User: My target is a DUF4935 domain-containing protein from Nostocales, possibly just one domain of it: MLTLYIETNFFIDFAKNQDQKTEKLVYPQDPEATAILNIATPAICCMESLSVLESERNRSNRFGDNLKNEVKKLKGDVNSQYSREIKQCLEQALIKNNERINEINTRLFDVLEWATNNVELIQLKPDIIQVWKTNLLLILQIT

The starting design is a 66-residue minibinder: SAAEAEYHRTLQQILREIIQTMFALEKARLRLKDGDDTPETRAEIMRLVLELNRIFDRFLEVQDNH

Backbone model:
Amino acid sequence: MLTLYIETNFFIDFAKNQDQKTEKLVYPQDPEATAILNIATPAICCMESLSVLESERNRSNRFGDNLKNEVKKLKGDVNSQYSREIKQCLEQALIKNNERINEINTRLFDVLEWATNNVELIQLKPDIIQVWKTNLLLILQIT
Amino acid sequence: SAAEAEYHRTLQQILREIIQTMFALEKARLRLKDGDDTPETRAEIMRLVLELNRIFDRFLEVQDNH
């Protein structure tokens, strides 16, 4: 039995669609040939991938806010052809930025679902669980 | 041994529940941030947080009893 170890960057690379090798492992062309491969990951890596992509979403949303502000600055330049063309490009960039964020979210949820069905999860240490229980208390406070 | 194999199988199932519950929690938190801030969404987030806390406690209990 061959065991392949994957980690947080695997999930991030899949979600961002950045690596052909990750795609081929999740959706193999020959499932029978890969059925003898055991894939394992520390459970913490699945948990951390959610946090990493939340940070990336926040950064992308800040970029979207900047685009909105630039569009507002151009609204007053109604007679300039260049101002109208720049505004249109920025509005399209806003749409595409939101579509990209949604695609990344969808792909992350897909790969994590795949992992819960197909990957051996390496156990959590008790001190890590205590850190995450503390994080849960914070979520309760702000909800 | 059979006892050791059952222990590892039990931990695997609990780990899957942790990941699945965190997944559901992240989805609910995204709905809240995307402007779907309703009492139902807030209640679901709180339910999932409490459920996840119970699942963490169950994982620790299984470890401690081995």
């Amino acid at each position: 039995m061959l065991t392949l170890y994957i980690e947080t960057n695997f999930f991030i690379d899949f979600a961002k669609n950045q690596d052909q090798k990750t795609e081929k492992l999740v959706y193999p062309q020959d499932p029978e040939a890969t059925a003898i491969l055991n894939i394992a990951t520390p459970a913490i890596c699945c948990m951390e991938s959610l946090s990493v992509l939340e940070s990336e979403r926040n950064r992308s949303n800040r970029f979207g806010d900047n685009l909105k502000n630039e569009v507002k600055k151009l609204k007053g330049d109604v007679n300039s052809q260049y101002s109208r063309e720049i505004k249109q490009c920025l509005e399209q960039a806003l749409i595409k930025n939101n579509e990209r964020i949604n695609e990344i979210n969808t792909r992350l949820f897909d790969v994590l679902e795949w992992a819960t069905n197909n990957v051996e999860l390496i156990q959590l240490k008790p001190d890590i669980i205590q850190v995450w229980k503390t994080n849960l208390l914070l979520i309760l406070q702000i909800t | 041994s059979a006892a050791e194999a059952e222990y590892h199988r039990t931990l695997q199932q609990i780990l899957r529940e942790i990941i699945q519950t965190m997944f559901a929690l992240e989805k609910a938190r995204l709905r809240l941030k995307d402007g779907d801030d309703t009492p139902e969404t807030r209640a679901e987030i709180m339910r999932l947080v409490l459920e996840l806390n119970r699942i963490f406690d169950r994982f620790l209990e299984v470890q401690d009893n081995h």

How does it sit on the target?

Reply: All structures and outcomes here are computed predictions, not measurements. The binder lays two helices against the target. Its first helix runs from the target's strand at L121, across M47 and F109, to the charged pair E54 and R57. Its second follows the target helix bearing I129, K133, L136 and L140. Each mutant is made from and compared with the template, meaning the best design so far.

User: What does E26Q+V49W do?

Reply: Binder E26 touches target L50 and F109 and pairs with R57, though it lies near the like-charged E54. Binder V49 rests on target L136 and L140. The mutant is expected to be a weaker binder. Q26 hydrogen-bonds to E54, while W49 meets target L136, L137 and I142. The lost salt bridge or the added bulk could be responsible.

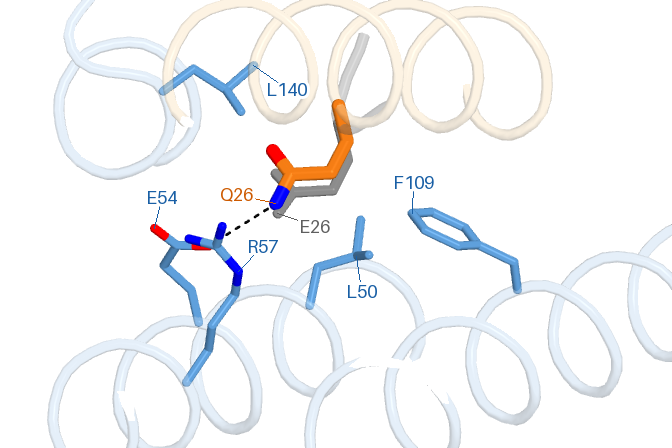
E26Q near target L50, E54, R57 and F109, with the old side chain gray, the new one orange and target residues blue. The close-ups each come from a single predicted structure, whose polar contacts are dashed; the text follows the consensus of the predictions, so the two can differ.

User: And R29N?

Reply: Binder R29 forms a salt bridge with target E54 and touches I139. A weaker binder is expected. N29 makes no consistent contact, probably because asparagine lacks both the reach and the positive charge that suit E54.

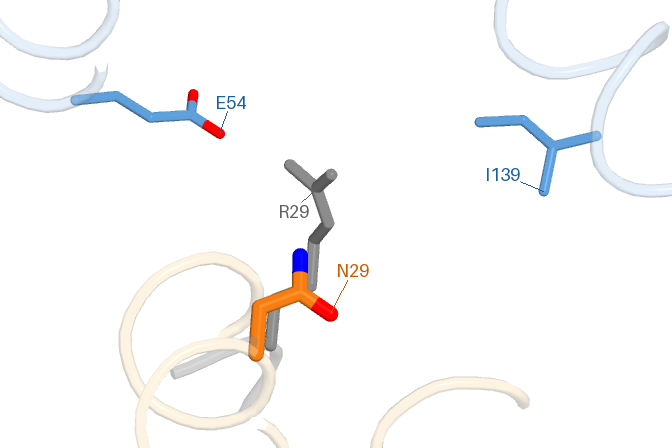
R29N with target E54 and I139.

User: How about L25Y+K33R?

Reply: Binder L25 only grazes target L136, and binder K33 pairs with target E54. This is expected to bind more weakly. Y25 merely brushes target I139. R33 keeps the salt bridge and hydrogen-bonds to target N58, but sits near the target's positive R57. That repulsion may hurt, as may contacts lost at target I139 and T143.

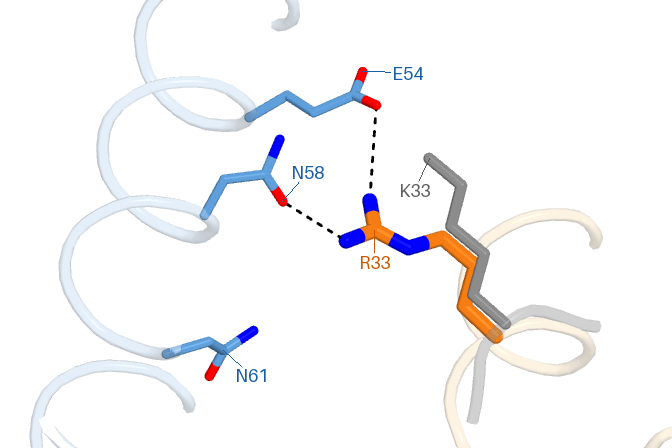
K33R with target E54, N58 and N61.

User: What happens with Q12V+L52I?

Reply: Binder Q12 lies against target L121 and hydrogen-bonds to its backbone, while binder L52 touches target L136. The expectation is a much weaker binder. It cannot be placed reliably, so its contacts are unknown. Valine's side chain cannot hydrogen-bond to the strand, a plausible cause, but L52I may also contribute.

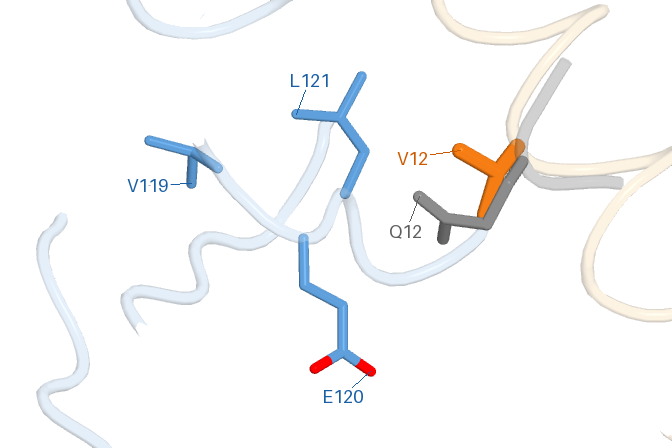
Q12V with target V119, E120 and L121.

User: What about N53Y alone?

Reply: Binder N53 hydrogen-bonds to target K133. Tyrosine is expected to make a weaker binder. Y53 bonds to the K133 backbone and lies against target K133, L136 and L137, while binder Q63 loses its bond to target Q123. These contacts do not clearly explain the decline.

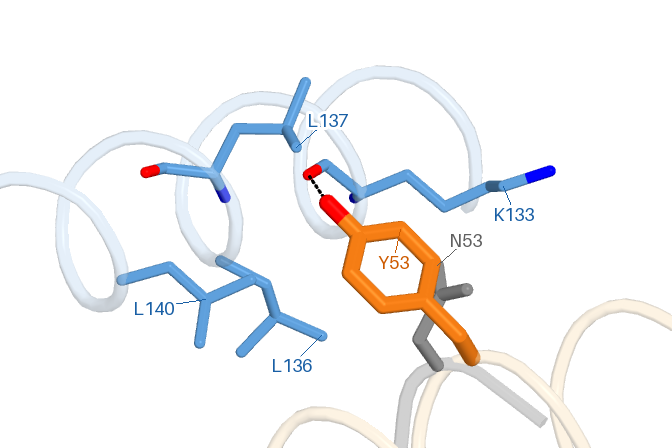
N53Y with target K133, L136, L137 and L140.

User: And L52F+Q63R?

Reply: Binder L52 meets target L136, and binder Q63 hydrogen-bonds to target Q123 and the L124 backbone. This mutant is expected to be a far weaker binder, with no dependable bound arrangement. Either larger side chain might fit poorly, but their effects cannot be separated.

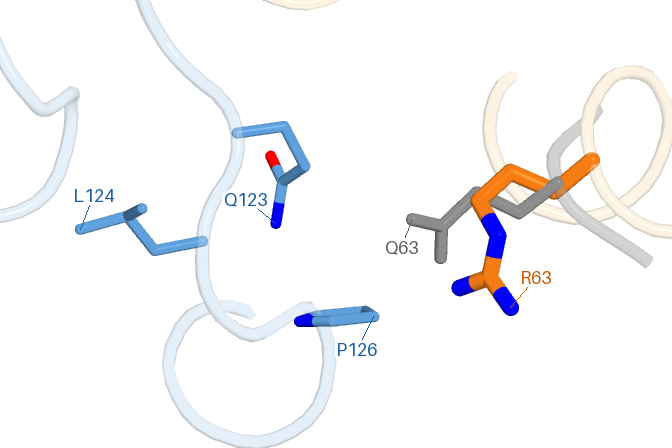
Q63R with target Q123, L124 and P126.

User: How does F23D+Q63M fare?

Reply: Binder F23 leans on target F109, while binder Q63 bonds to the target loop at Q123 and L124. Much weaker binding is expected, and the placement is too uncertain to read contacts from. I suspect the cost of putting a charged aspartate against a hydrophobic surface, although F23D is not isolated.

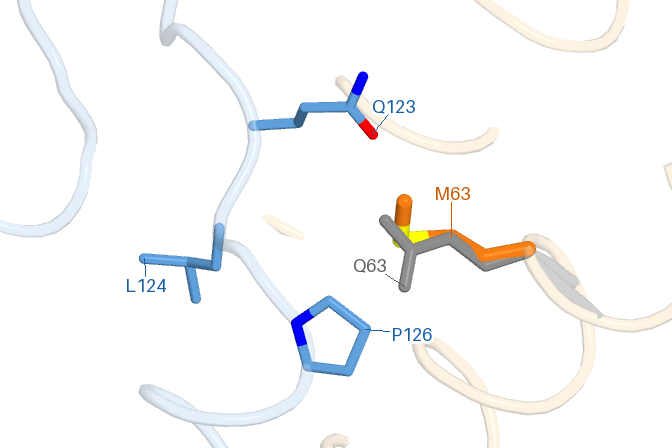
Q63M, with the mutant overlaid on the earlier design's pose, beside target Q123, L124 and P126.

User: What does Q20R+M46R do?

Reply: Binder Q20 touches target T116, and binder M46 touches target L140. The result is expected to be a stronger binder and becomes the template. Both contacts survive, while R20 adds a hydrogen bond to target N117 and R46 adds one to the target's T143 backbone. Arginine may suit these sites because its long stem packs while its tip reaches polar partners. Either substitution could supply the gain.

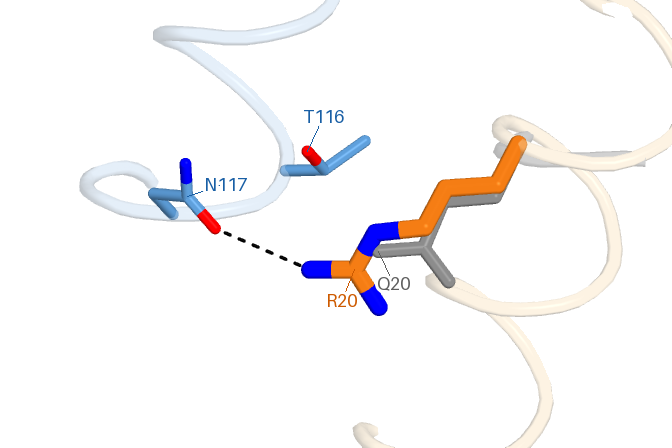
Q20R with target T116 and N117.

User: What if R46K follows?

Reply: Binder R46 rests on target L140 and bonds to the T143 backbone. Binding is expected to stay about the same, so the template keeps arginine. K46 retains only the L140 contact, suggesting that the hydrogen bond adds little.

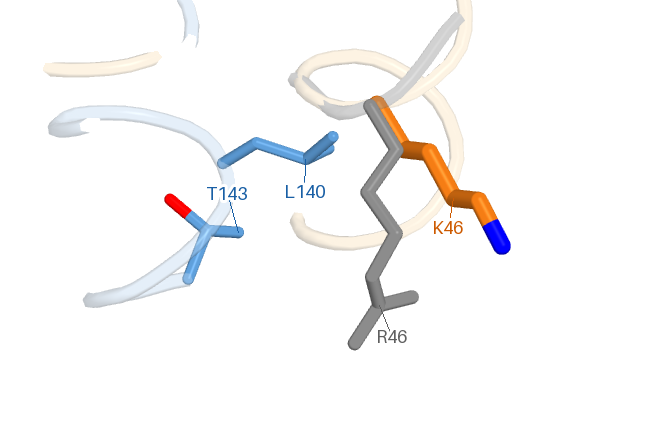
R46K with target L140 and T143.

User: And L15Q+L30I?

Reply: Binder L15 sits among target A43, L121, Q123 and L124, and binder L30 touches target R57 and F109. A stronger binder is expected, and both substitutions enter the template. Q15 hydrogen-bonds to the backbones of L121 and L124, I30 keeps leucine's partners, and binder I18 now reaches target M47. Glutamine may help by satisfying backbone groups that leucine can only cover, though its share is not isolated.

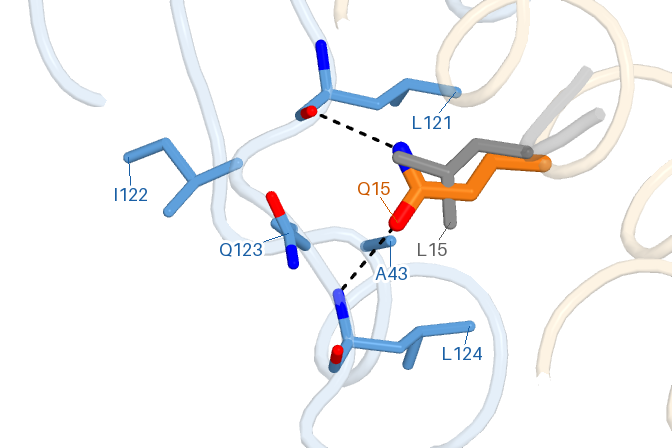
L15Q with target A43 and L121 through L124.

User: What about F23M?

Reply: In this template, binder F23 contacts target L50, F109, L112 and E113. The mutant is expected to be a stronger binder, so M23 is carried forward. It keeps F109, L112 and E113 but leaves L50. With no new partner to explain the gain, one possibility is that a flexible hydrophobic chain fits better than a rigid ring.

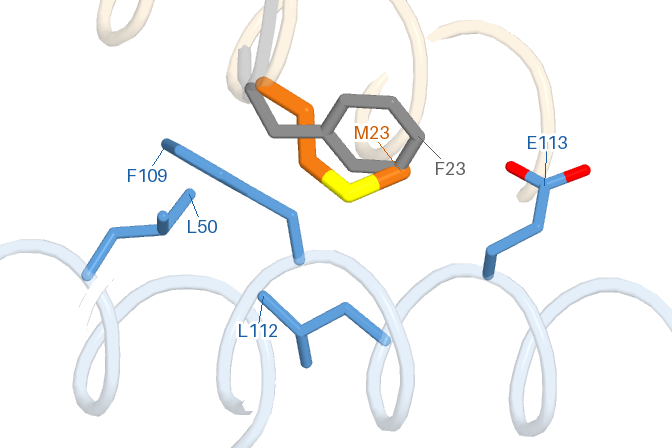
F23M with target L50, F109, L112 and E113.

User: How does M22A+Q63L compare?

Reply: Binder M22 touches target M47, L50 and W132. Binder Q63 now bonds to the target's L124 backbone and touches P126. Expected binding is similar, and the template stands. A22 keeps only M47 and L63 only P126. Binder M23 reaches L50 and binder D34 pairs with target R57, which may offset the losses.

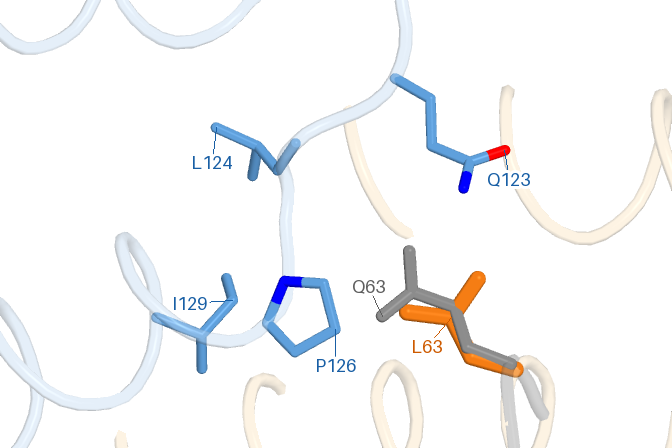
Q63L with target Q123, L124, P126 and I129.

User: And I30S?

Reply: Binder I30 lies against target R57 and F109. This is expected to be a comparable binder, so I30 stays. S30 hardly reaches R57, while binder M23 shifts from target E113 to L50. A hydrophobic side chain at position 30 appears dispensable.

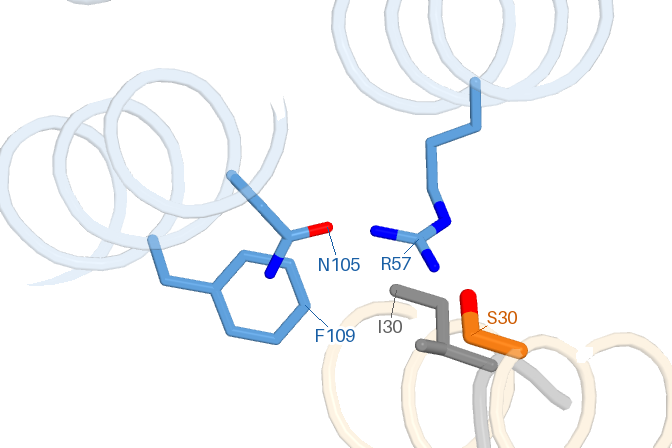
I30S with target R57, N105 and F109.

User: What happens with R16K+Q63L?

Reply: Binder R16 touches target T116 and bonds to its backbone, while binder Q63 engages target L124 and P126. Little change in binding is expected, and neither substitution is kept. K16 reproduces arginine's contacts, so lysine seems an adequate donor. L63 keeps P126 but loses the backbone bond, apparently at little cost.

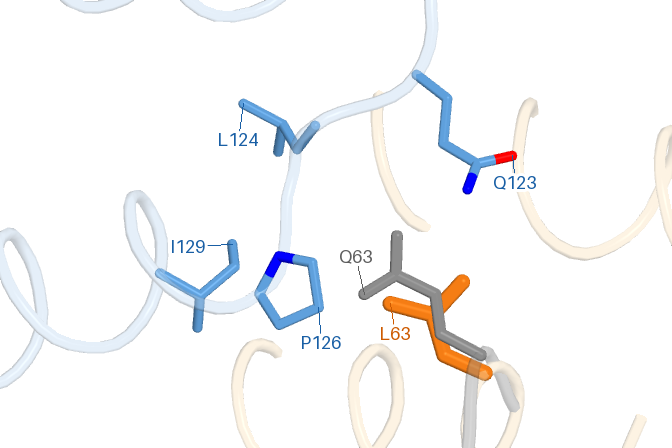
Q63L beside target Q123, L124, P126 and I129.

User: How about Y7F+L11V?

Reply: Binder Y7 hydrogen-bonds to target Q123, which binder L11 also touches. The mutant is expected to bind about as well, leaving the template unchanged. F7 and V11 both rest against Q123, and binder Q63 regains its hydrogen bond there, perhaps replacing the one from tyrosine's hydroxyl.

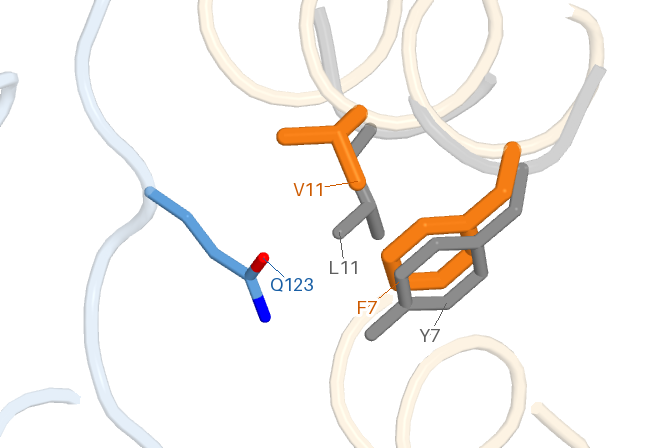
Y7F+L11V with target Q123.

User: And Y7L alone?

Reply: This replaces the same binder tyrosine that bonds to target Q123. An equally strong binder is expected, more or less, and Y7 remains. L7 has no lasting target contact, which suggests that this position contributes little.

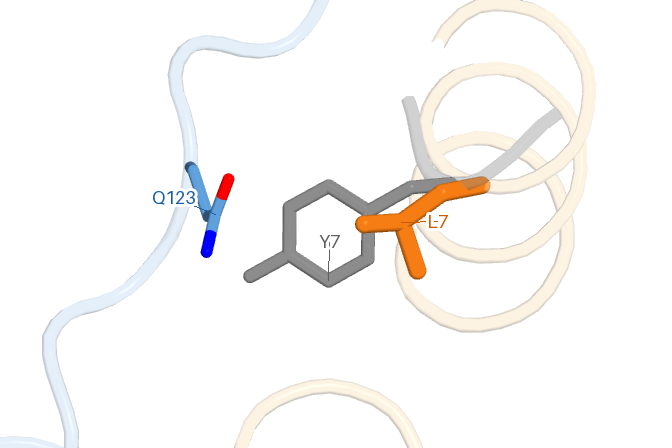
Y7L with target Q123.

User: What does M22A+K33E do?

Reply: Binder M22 meets target M47, L50 and W132, and binder K33 now hydrogen-bonds to target N58. Expected binding is essentially unchanged, so the template holds. A22 again keeps only M47. E33 pairs with target R57 but approaches E54, so attraction and repulsion may roughly cancel.

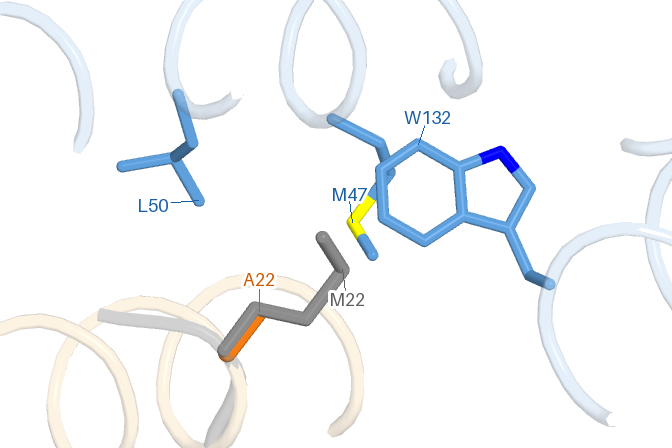
M22A with target M47, L50 and W132.

User: What about I19N?

Reply: Binder I19 contacts target C46, T116 and L121. The mutant is expected to be a similar binder and is not adopted. N19 loses L121 but still touches C46 and T116, and its new hydrogen bond to T116 may compensate for the reduced hydrophobic packing.

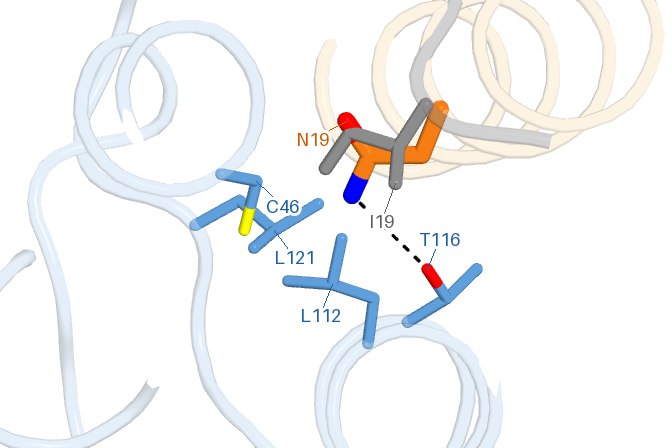
I19N with target C46, L112, T116 and L121.

User: And R16K+Q63E?

Reply: Binder R16 bonds to the target's T116 backbone, while binder Q63 bonds to the target's L124 backbone and touches P126. Neither stronger nor weaker binding is expected, so the template stays. K16 preserves the T116 contacts. E63 keeps P126 and bonds to target Q123 instead, seemingly an even trade.

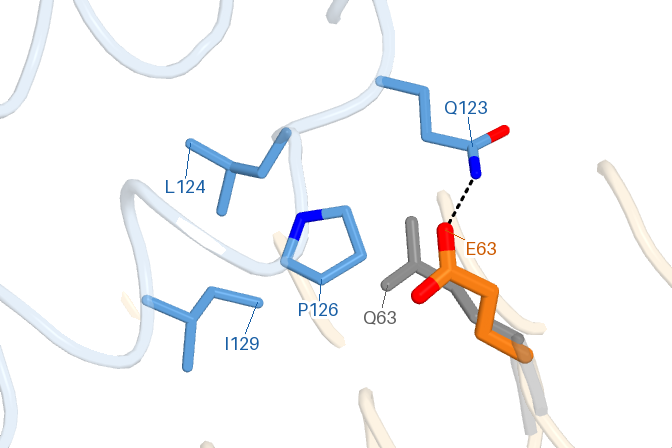
Q63E with target Q123, L124, P126 and I129.

User: Which design comes out best, and what does this target want?

Reply: The best carries L15Q+Q20R+F23M+L30I+M46R and is expected to be a much stronger binder than the start, with a confidently predicted interface. Its sequence is: SAAEAEYHRTLQQIQREIIRTMMALEKARIRLKDGDDTPETRAEIRRLVLELNRIFDRFLEVQDNH

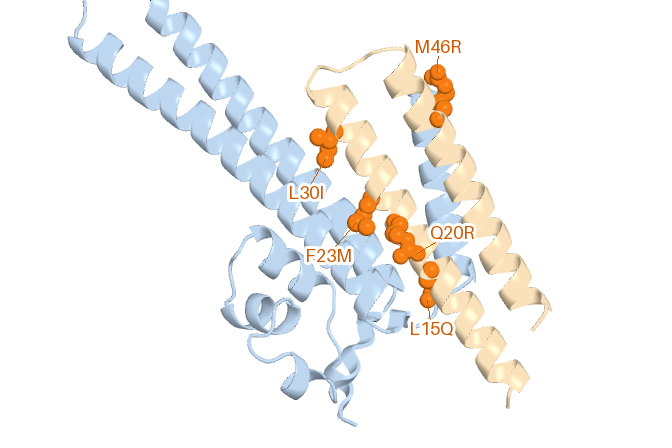
The whole final complex, with the target pale blue, the binder pale orange and side chains that differ from the start as orange spheres.

On the binder's first helix, the predictions favor glutamines at 12 and 15 that hydrogen-bond to the target backbone around L121 and L124, although each was changed only in a pair. Single substitutions support methionine at 23 against target F109 and L112, and a long positive side chain at 29 facing target E54. Arginines at binder 20 and 46 are favored together, with lysine serving equally at 46.

On the second helix, binder V49, L52, F56, F59 and L60 cover the target's hydrophobic surface from L124 to L140, while binder N53 and D57 engage target K133. Positions 56, 57, 59 and 60 are never varied, so their importance is inferred from contacts alone.

Binder positions 7, 11, 16, 19, 22, 30, 33 and 63 each accept at least one alternative with little predicted change. The predictions disfavor asparagine at 29 and tyrosine at 53. With less certainty, because the evidence comes from pairs, they also argue against valine at 12, aspartate at 23, removing the charge at 26, a bulky ring at 49 and reshaping L52.